User: The target is DndE, a DNA sulfur modification protein from Bacillota, possibly just one domain of it: MIFRLRTSQKTMTIFTELQKKTNLKPFALSKIAIALSLKEDQDSLRFDTDTNGLDLNKQTITGKYDNLYKCLMEQHCGYHLTEEDYFPKYVKAHLDRGAVILHNEFRYAKDLISYLAGLEGAAI

The starting design is a 65-residue minibinder: MSKKIIKLLSVFLSILIEIASKPKKVDFSDEQKDLIEKFKNKLKAKKSSLDSDPDEIFEFIQDDL

Folding the sequences together gives this model.
Amino acid sequence: MIFRLRTSQKTMTIFTELQKKTNLKPFALSKIAIALSLKEDQDSLRFDTDTNGLDLNKQTITGKYDNLYKCLMEQHCGYHLTEEDYFPKYVKAHLDRGAVILHNEFRYAKDLISYLAGLEGAAI
Amino acid sequence: MSKKIIKLLSVFLSILIEIASKPKKVDFSDEQKDLIEKFKNKLKAKKSSLDSDPDEIFEFIQDDL
Repeated sequence: MIFRLRTSQKTMTIFTELQKKTNLKPFALSKIAIALSLKEDQDSLRFDTDTNGLDLNKQTITGKYDNLYKCLMEQHCGYHLTEEDYFPKYVKAHLDRGAVILHNEFRYAKDLISYLAGLEGAAI
Repeated sequence: MSKKIIKLLSVFLSILIEIASKPKKVDFSDEQKDLIEKFKNKLKAKKSSLDSDPDEIFEFIQDDL
């Protein structure tokens, strides 16, 4: 059974920068990234990101909530996941996608409300 | 703690609550449904205390979640 996940190099670069700015550890940043990714559509989820980044332990990423994170990912894709698909495949896919989303939140907007308001600006 | 970090934590909790609250697209067991409901309620409680005790919520996300 696989218990380790390697992020993309881009995720590692982003998390290193954000840890300095936020004092959030990579494992907490991982959870936030996954949540941001779960707000996005399944159709754009990618499974082909590189493995040249952080080496993370499954237990530290999901911990005692592992069964819950699996349920949330199943709800997102609309079907049950095997353990092999869930970890590391789906967890990595969401983590790497979410890292980019999280970086954009910090890079281009002062706060999340301003960013979301920008996305909806077409109404005026 | 900075307003930007507090807002990030608020959005994170809101996203998880929203996902947990959605109609279930998958046939979950009763145990899984109970797990999701308990988690949702725990997150709602943490979010409601975020403005008054942001350091507690920061540590919850770091250490417990």

Where does it sit?

Reply: Its first helix lies along target Ile32, Ala35, Lys39 and Phe106. A loop passes target Gln75 and His80, the second helix covers target Tyr65, Leu68 and Cys71, and the third reaches target Asn23 through Lys25. All structures and binding effects here are computed predictions, not experimental measurements.

User: What does the binder mutation Ser49Ile do?

Reply: It is predicted to bind more weakly. Neither side chain at this second-helix position holds a steady target contact. Binder Lys4 loses its hold on target Phe106, but the contacts don't explain why.

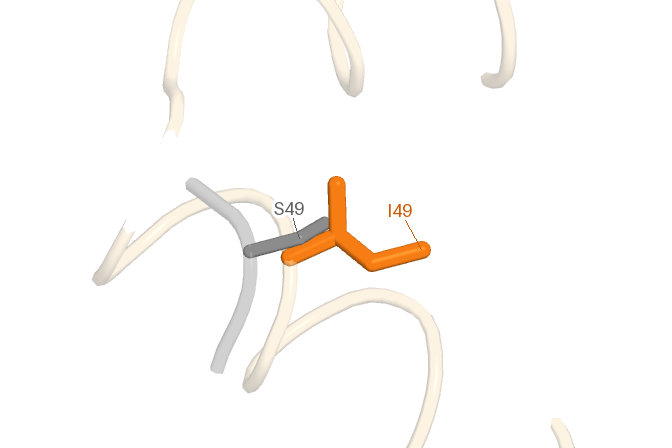
Ser49Ile, with no target residue near enough to draw; close-ups show the old side chain gray, the new orange and target residues blue. Each close-up shows one of several predicted models, with close polar atoms joined by dashes; some don't hold up in repeat predictions, and the text doesn't count them.

User: And Lys7Glu + Phe39Leu?

Reply: The pair makes a poorer predicted binder. In the first helix, Lys7 forms a salt bridge with target Asp111 and touches Ile113, while Glu7 does neither. In the second, Leu39 still meets target Tyr65 and Leu68. Putting an acid near an aspartate is a plausible cost, though this trial cannot separate the mutations.

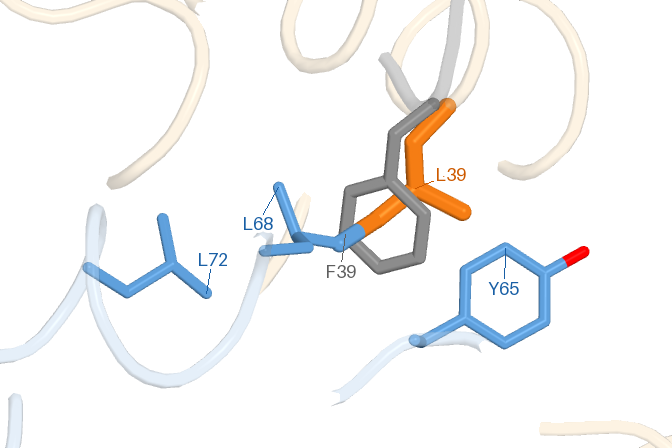
Phe39Leu with target Tyr65, Leu68 and Leu72.

User: What about Phe12Leu?

Reply: Predicted binding is weaker. From the first helix, Phe12 spans target Lys31, Ile32 and Ala35, whereas leucine reaches only Ile32. The shorter side chain probably covers too little of this patch.

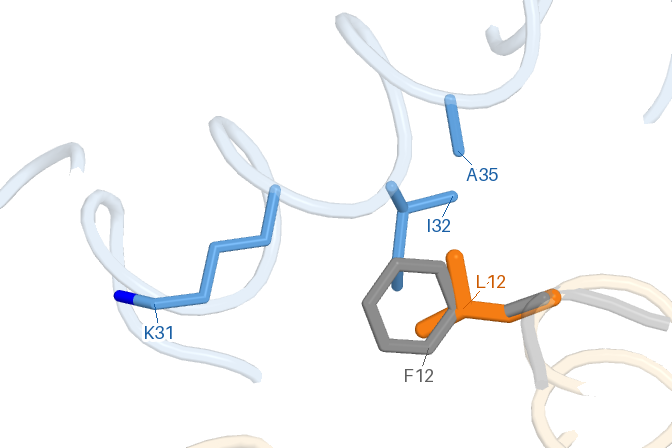
Phe12Leu with target Lys31, Ile32 and Ala35.

User: How does Lys24Glu fare?

Reply: Predicted binding is about the same. Either side chain in this loop only grazes target Gln75, which may be why reversing the charge matters little.

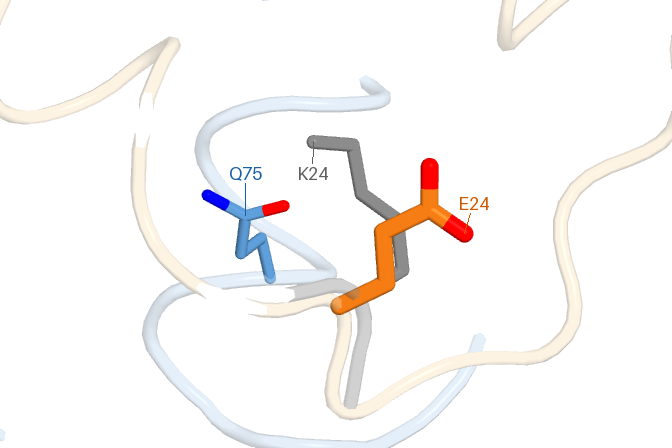
Lys24Glu beside target Gln75.

User: What happens with Leu16Tyr + Lys25Met?

Reply: This design is predicted to bind more weakly. Tyr16, in the first helix, keeps leucine's contact with target Ala35, adds Tyr69 and Leu72, and hydrogen-bonds to the target's Lys31 backbone. In the loop, Met25 loses lysine's hydrogen bond to the target's Gln75 backbone. Binder Phe12 also leaves target Ala35, so crowding or the lost bond could be responsible.

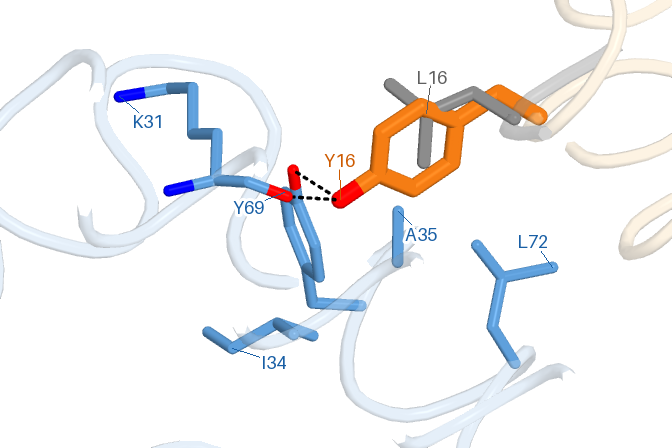
Leu16Tyr with target Lys31, Ala35, Tyr69 and Leu72.

User: And Ile61Ser?

Reply: It is a poorer predicted binder, and its pose shifts. Ile61, in the third helix, only brushes target Ala28 and Lys31; serine brushes target Phe27 and Gln59. The first helix loses contacts with target Thr22 and Phe106. Perhaps isoleucine's nonpolar bulk supports the binder's own fold.

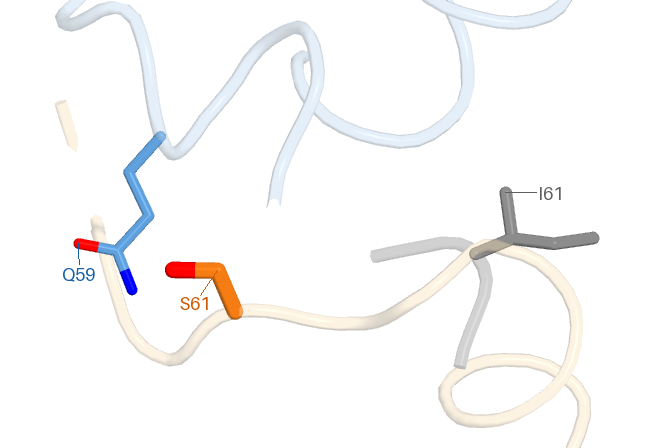
Ile61Ser near target Gln59, with the old binder laid onto the new pose.

User: What does Leu8Ala do?

Reply: It weakens predicted binding. Leu8 nestles against target Ile32, Leu102 and Phe106, while alanine meets Ile113 and Leu116 instead. Binder Lys4 and Ile5 lose their contacts too, suggesting that a methyl group is too small to seat the first helix on this hydrophobic patch.

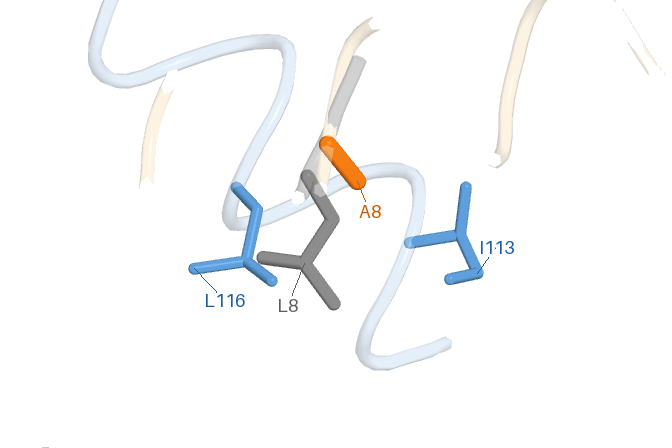
Leu8Ala with target Ile113 and Leu116, the old binder laid onto the new pose.

User: How about Lys24Arg?

Reply: Predicted binding is essentially unchanged. Arginine keeps the positive charge and, like lysine and glutamate, only skims target Gln75.

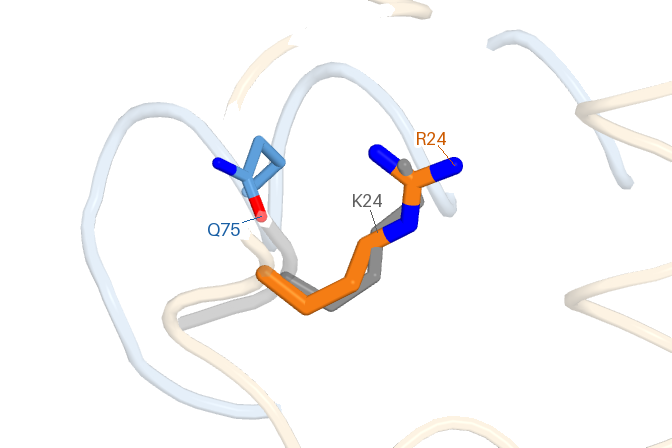
Lys24Arg beside target Gln75.

User: And Phe12Met?

Reply: It is predicted to bind about as well as the running best. Methionine gives up target Ala35 but retains Lys31 and Ile32. Leucine loses Lys31 as well, so reach may matter more here than an aromatic ring.

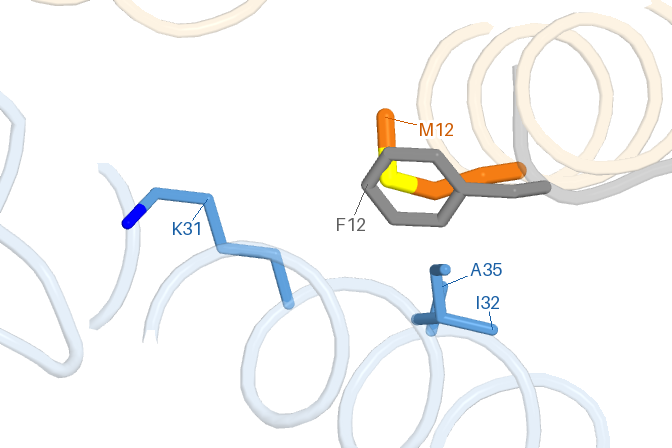
Phe12Met with target Lys31, Ile32 and Ala35.

User: What about Ile19Leu + Glu59Asp?

Reply: The pair is predicted to bind more tightly and becomes the running best. Late in the first helix, Ile19 touches target Leu38 and Leu72, while Leu19 keeps only Leu38. Position 59, in the third helix, has no steady target contact before or after. The contacts don't explain the gain, and neither mutation can take the credit alone.

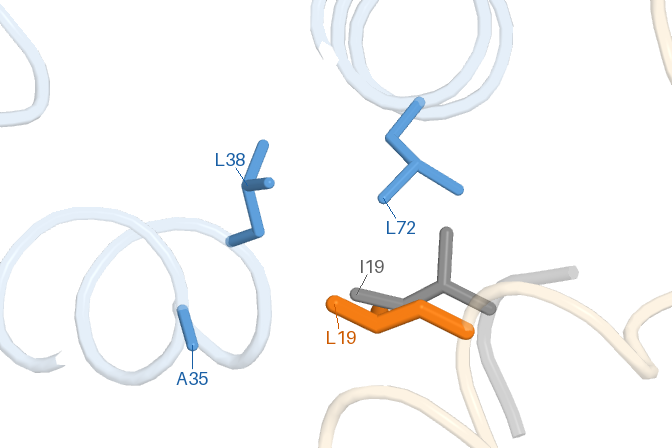
Ile19Leu with target Ala35, Leu38 and Leu72.

User: What does adding Asp63Asn do?

Reply: It gives a better predicted binder, so it joins Leu19 and Asp59 in the running best. It removes a negative charge from the third helix, but neither residue contacts the target steadily, leaving the reason unclear.

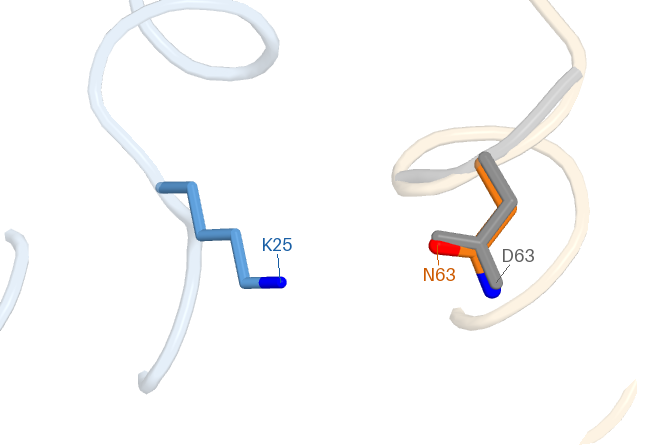
Asp63Asn near target Lys25.

User: And Ile5Val?

Reply: Predicted binding holds level, and the running best stays. Ile5, in the first helix, touches target Thr22 and Phe106; the shorter valine keeps only Thr22. This position's contact with Phe106 seems dispensable.

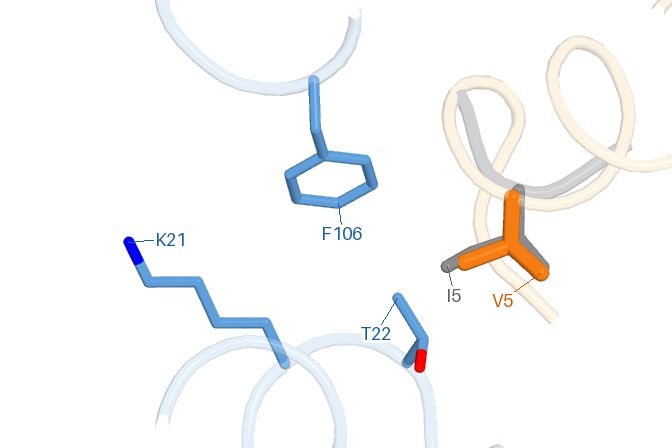
Ile5Val with target Lys21, Thr22 and Phe106.

User: How does Gln32Asp fare?

Reply: It makes little difference to predicted binding. In the second helix, aspartate keeps glutamine's contact with target Cys71 and adds a hydrogen bond to target Asn67, while binder Phe28 loses target His80. These changes may offset each other.

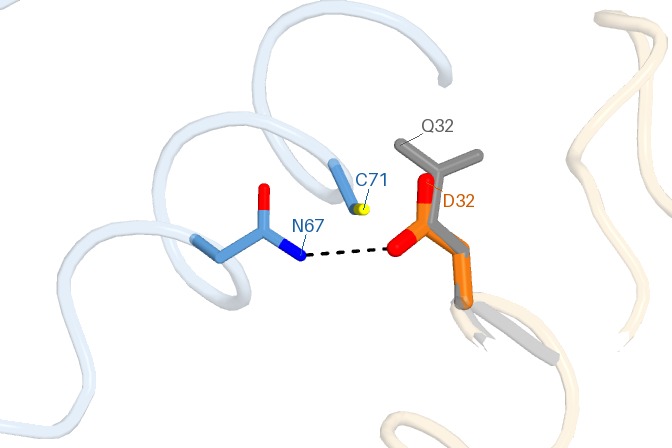
Gln32Asp with target Asn67 and Cys71.

User: What happens with Leu8Tyr + Phe39Leu?

Reply: This design is predicted to bind far more weakly. Leu8 rests on target Ile32 in the running best. Tyrosine leaves it for target Glu105, Phe106 and Ala109, hydrogen-bonding to the backbone of the first two. Leu39 again keeps target Tyr65 and Leu68, but binder Leu65 loses its backbone bond to target Tyr69. Tyrosine may be too large and polar for leucine's place, though Phe39Leu could share the blame.

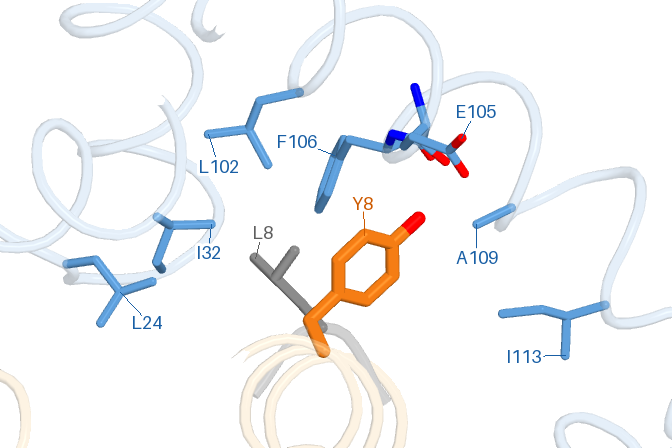
Leu8Tyr with target residues including Ile32, Glu105, Phe106 and Ala109.

User: And Phe12Leu + Ile36Phe?

Reply: The result is a poorer predicted binder. Leu12 again loses target Lys31 and Ala35. In the second helix, Phe36 adds target Leu68 and Leu72 to isoleucine's Cys71 contact. Since Phe12Leu alone weakens predicted binding in the starting design, it probably contributes here, and the added packing does not rescue the pair.

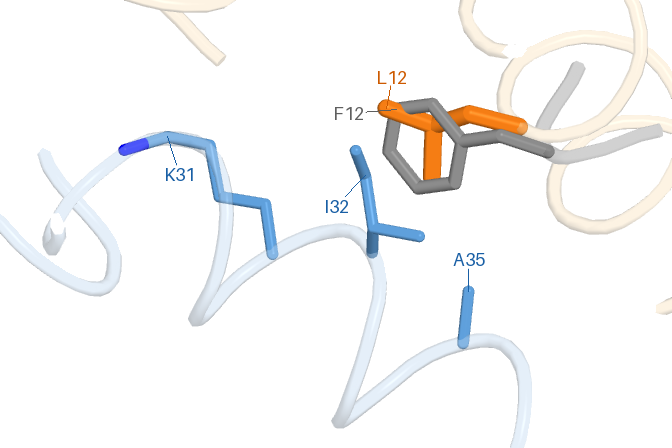
Phe12Leu with target Lys31, Ile32 and Ala35.

User: What about Ile5Val + Lys24Pro?

Reply: Predicted binding is comparable to the running best. Val5 again keeps only target Thr22, and Pro24, like lysine, hardly meets target Gln75. The loop appears to tolerate proline's rigidity, although binder Phe28 loses target Glu74 and His80.

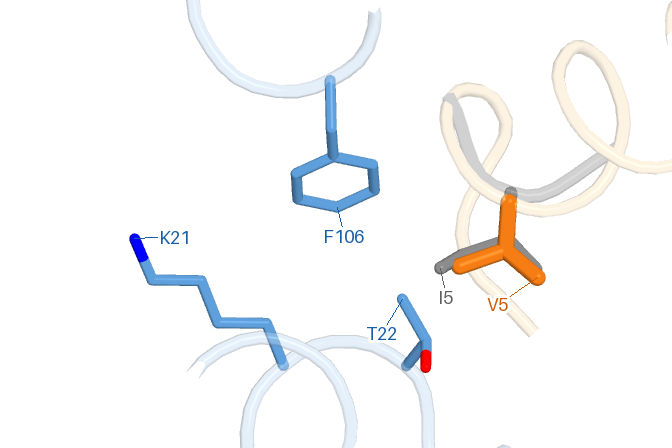
Ile5Val with target Lys21, Thr22 and Phe106.

User: And Lys4Gln?

Reply: Predicted binding stays about the same. Near the start of the first helix, glutamine preserves lysine's hydrogen bond to the target's Phe106 backbone and its contacts with Phe106 and Ala109, adding target Lys110. A neutral hydrogen-bond donor seems sufficient.

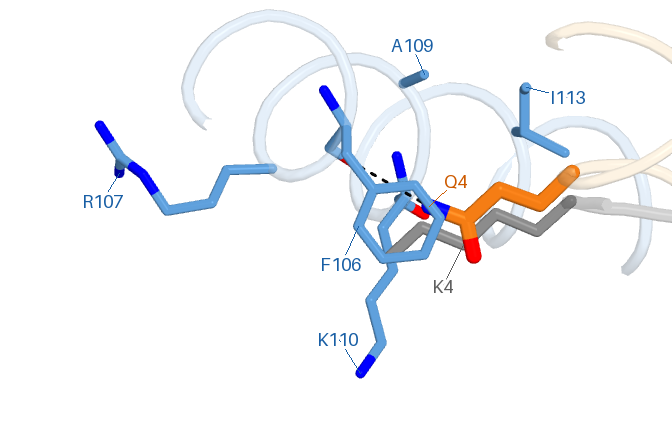
Lys4Gln with target residues including Phe106, Ala109 and Lys110.

User: Which design is best overall?

Reply: The one carrying Ile19Leu + Glu59Asp + Asp63Asn. It is predicted to bind more tightly than the start, with a confidently modelled interface.

Its sequence is: MSKKIIKLLSVFLSILIELASKPKKVDFSDEQKDLIEKFKNKLKAKKSSLDSDPDEIFDFIQNDL

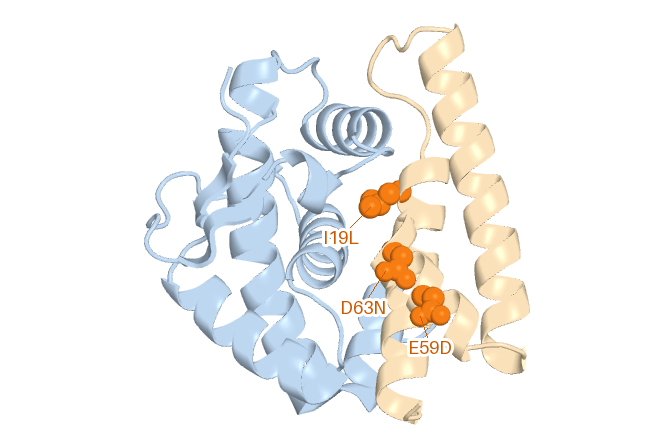
The final complex, with the target pale blue, the binder pale orange and side chains that differ from the start as orange spheres.

User: So what does this target want from a binder?

Reply: The predictions favor a first helix with well-fitted hydrophobic side chains around target Ile32: leucine at binder position 8, and phenylalanine or methionine at 12. Position 4 suits a donor, lysine or glutamine, for the target's Phe106 backbone. The favored design also has Leu19 with Asp59, and Asn63, for reasons the contacts leave open. Positions 5, 24 and 32 tolerate the substitutions tried.

Other modelled supports are not probed individually. Binder Glu18 forms a salt bridge with target Lys39, binder Phe28 and Phe39 cover target Cys71 and Tyr65, and binder Gln62 hydrogen-bonds to the target backbone at Asn23 and Lys25.

The predictions argue against alanine at binder position 8, leucine at 12, isoleucine at 49 and serine at 61. Glu7, Tyr8, Tyr16, Met25, Phe36 and Leu39 appear only in unfavorable pairs, so they call for caution. Adding contacts is not enough in these predictions, which seem to favor side chains that keep the first helix seated.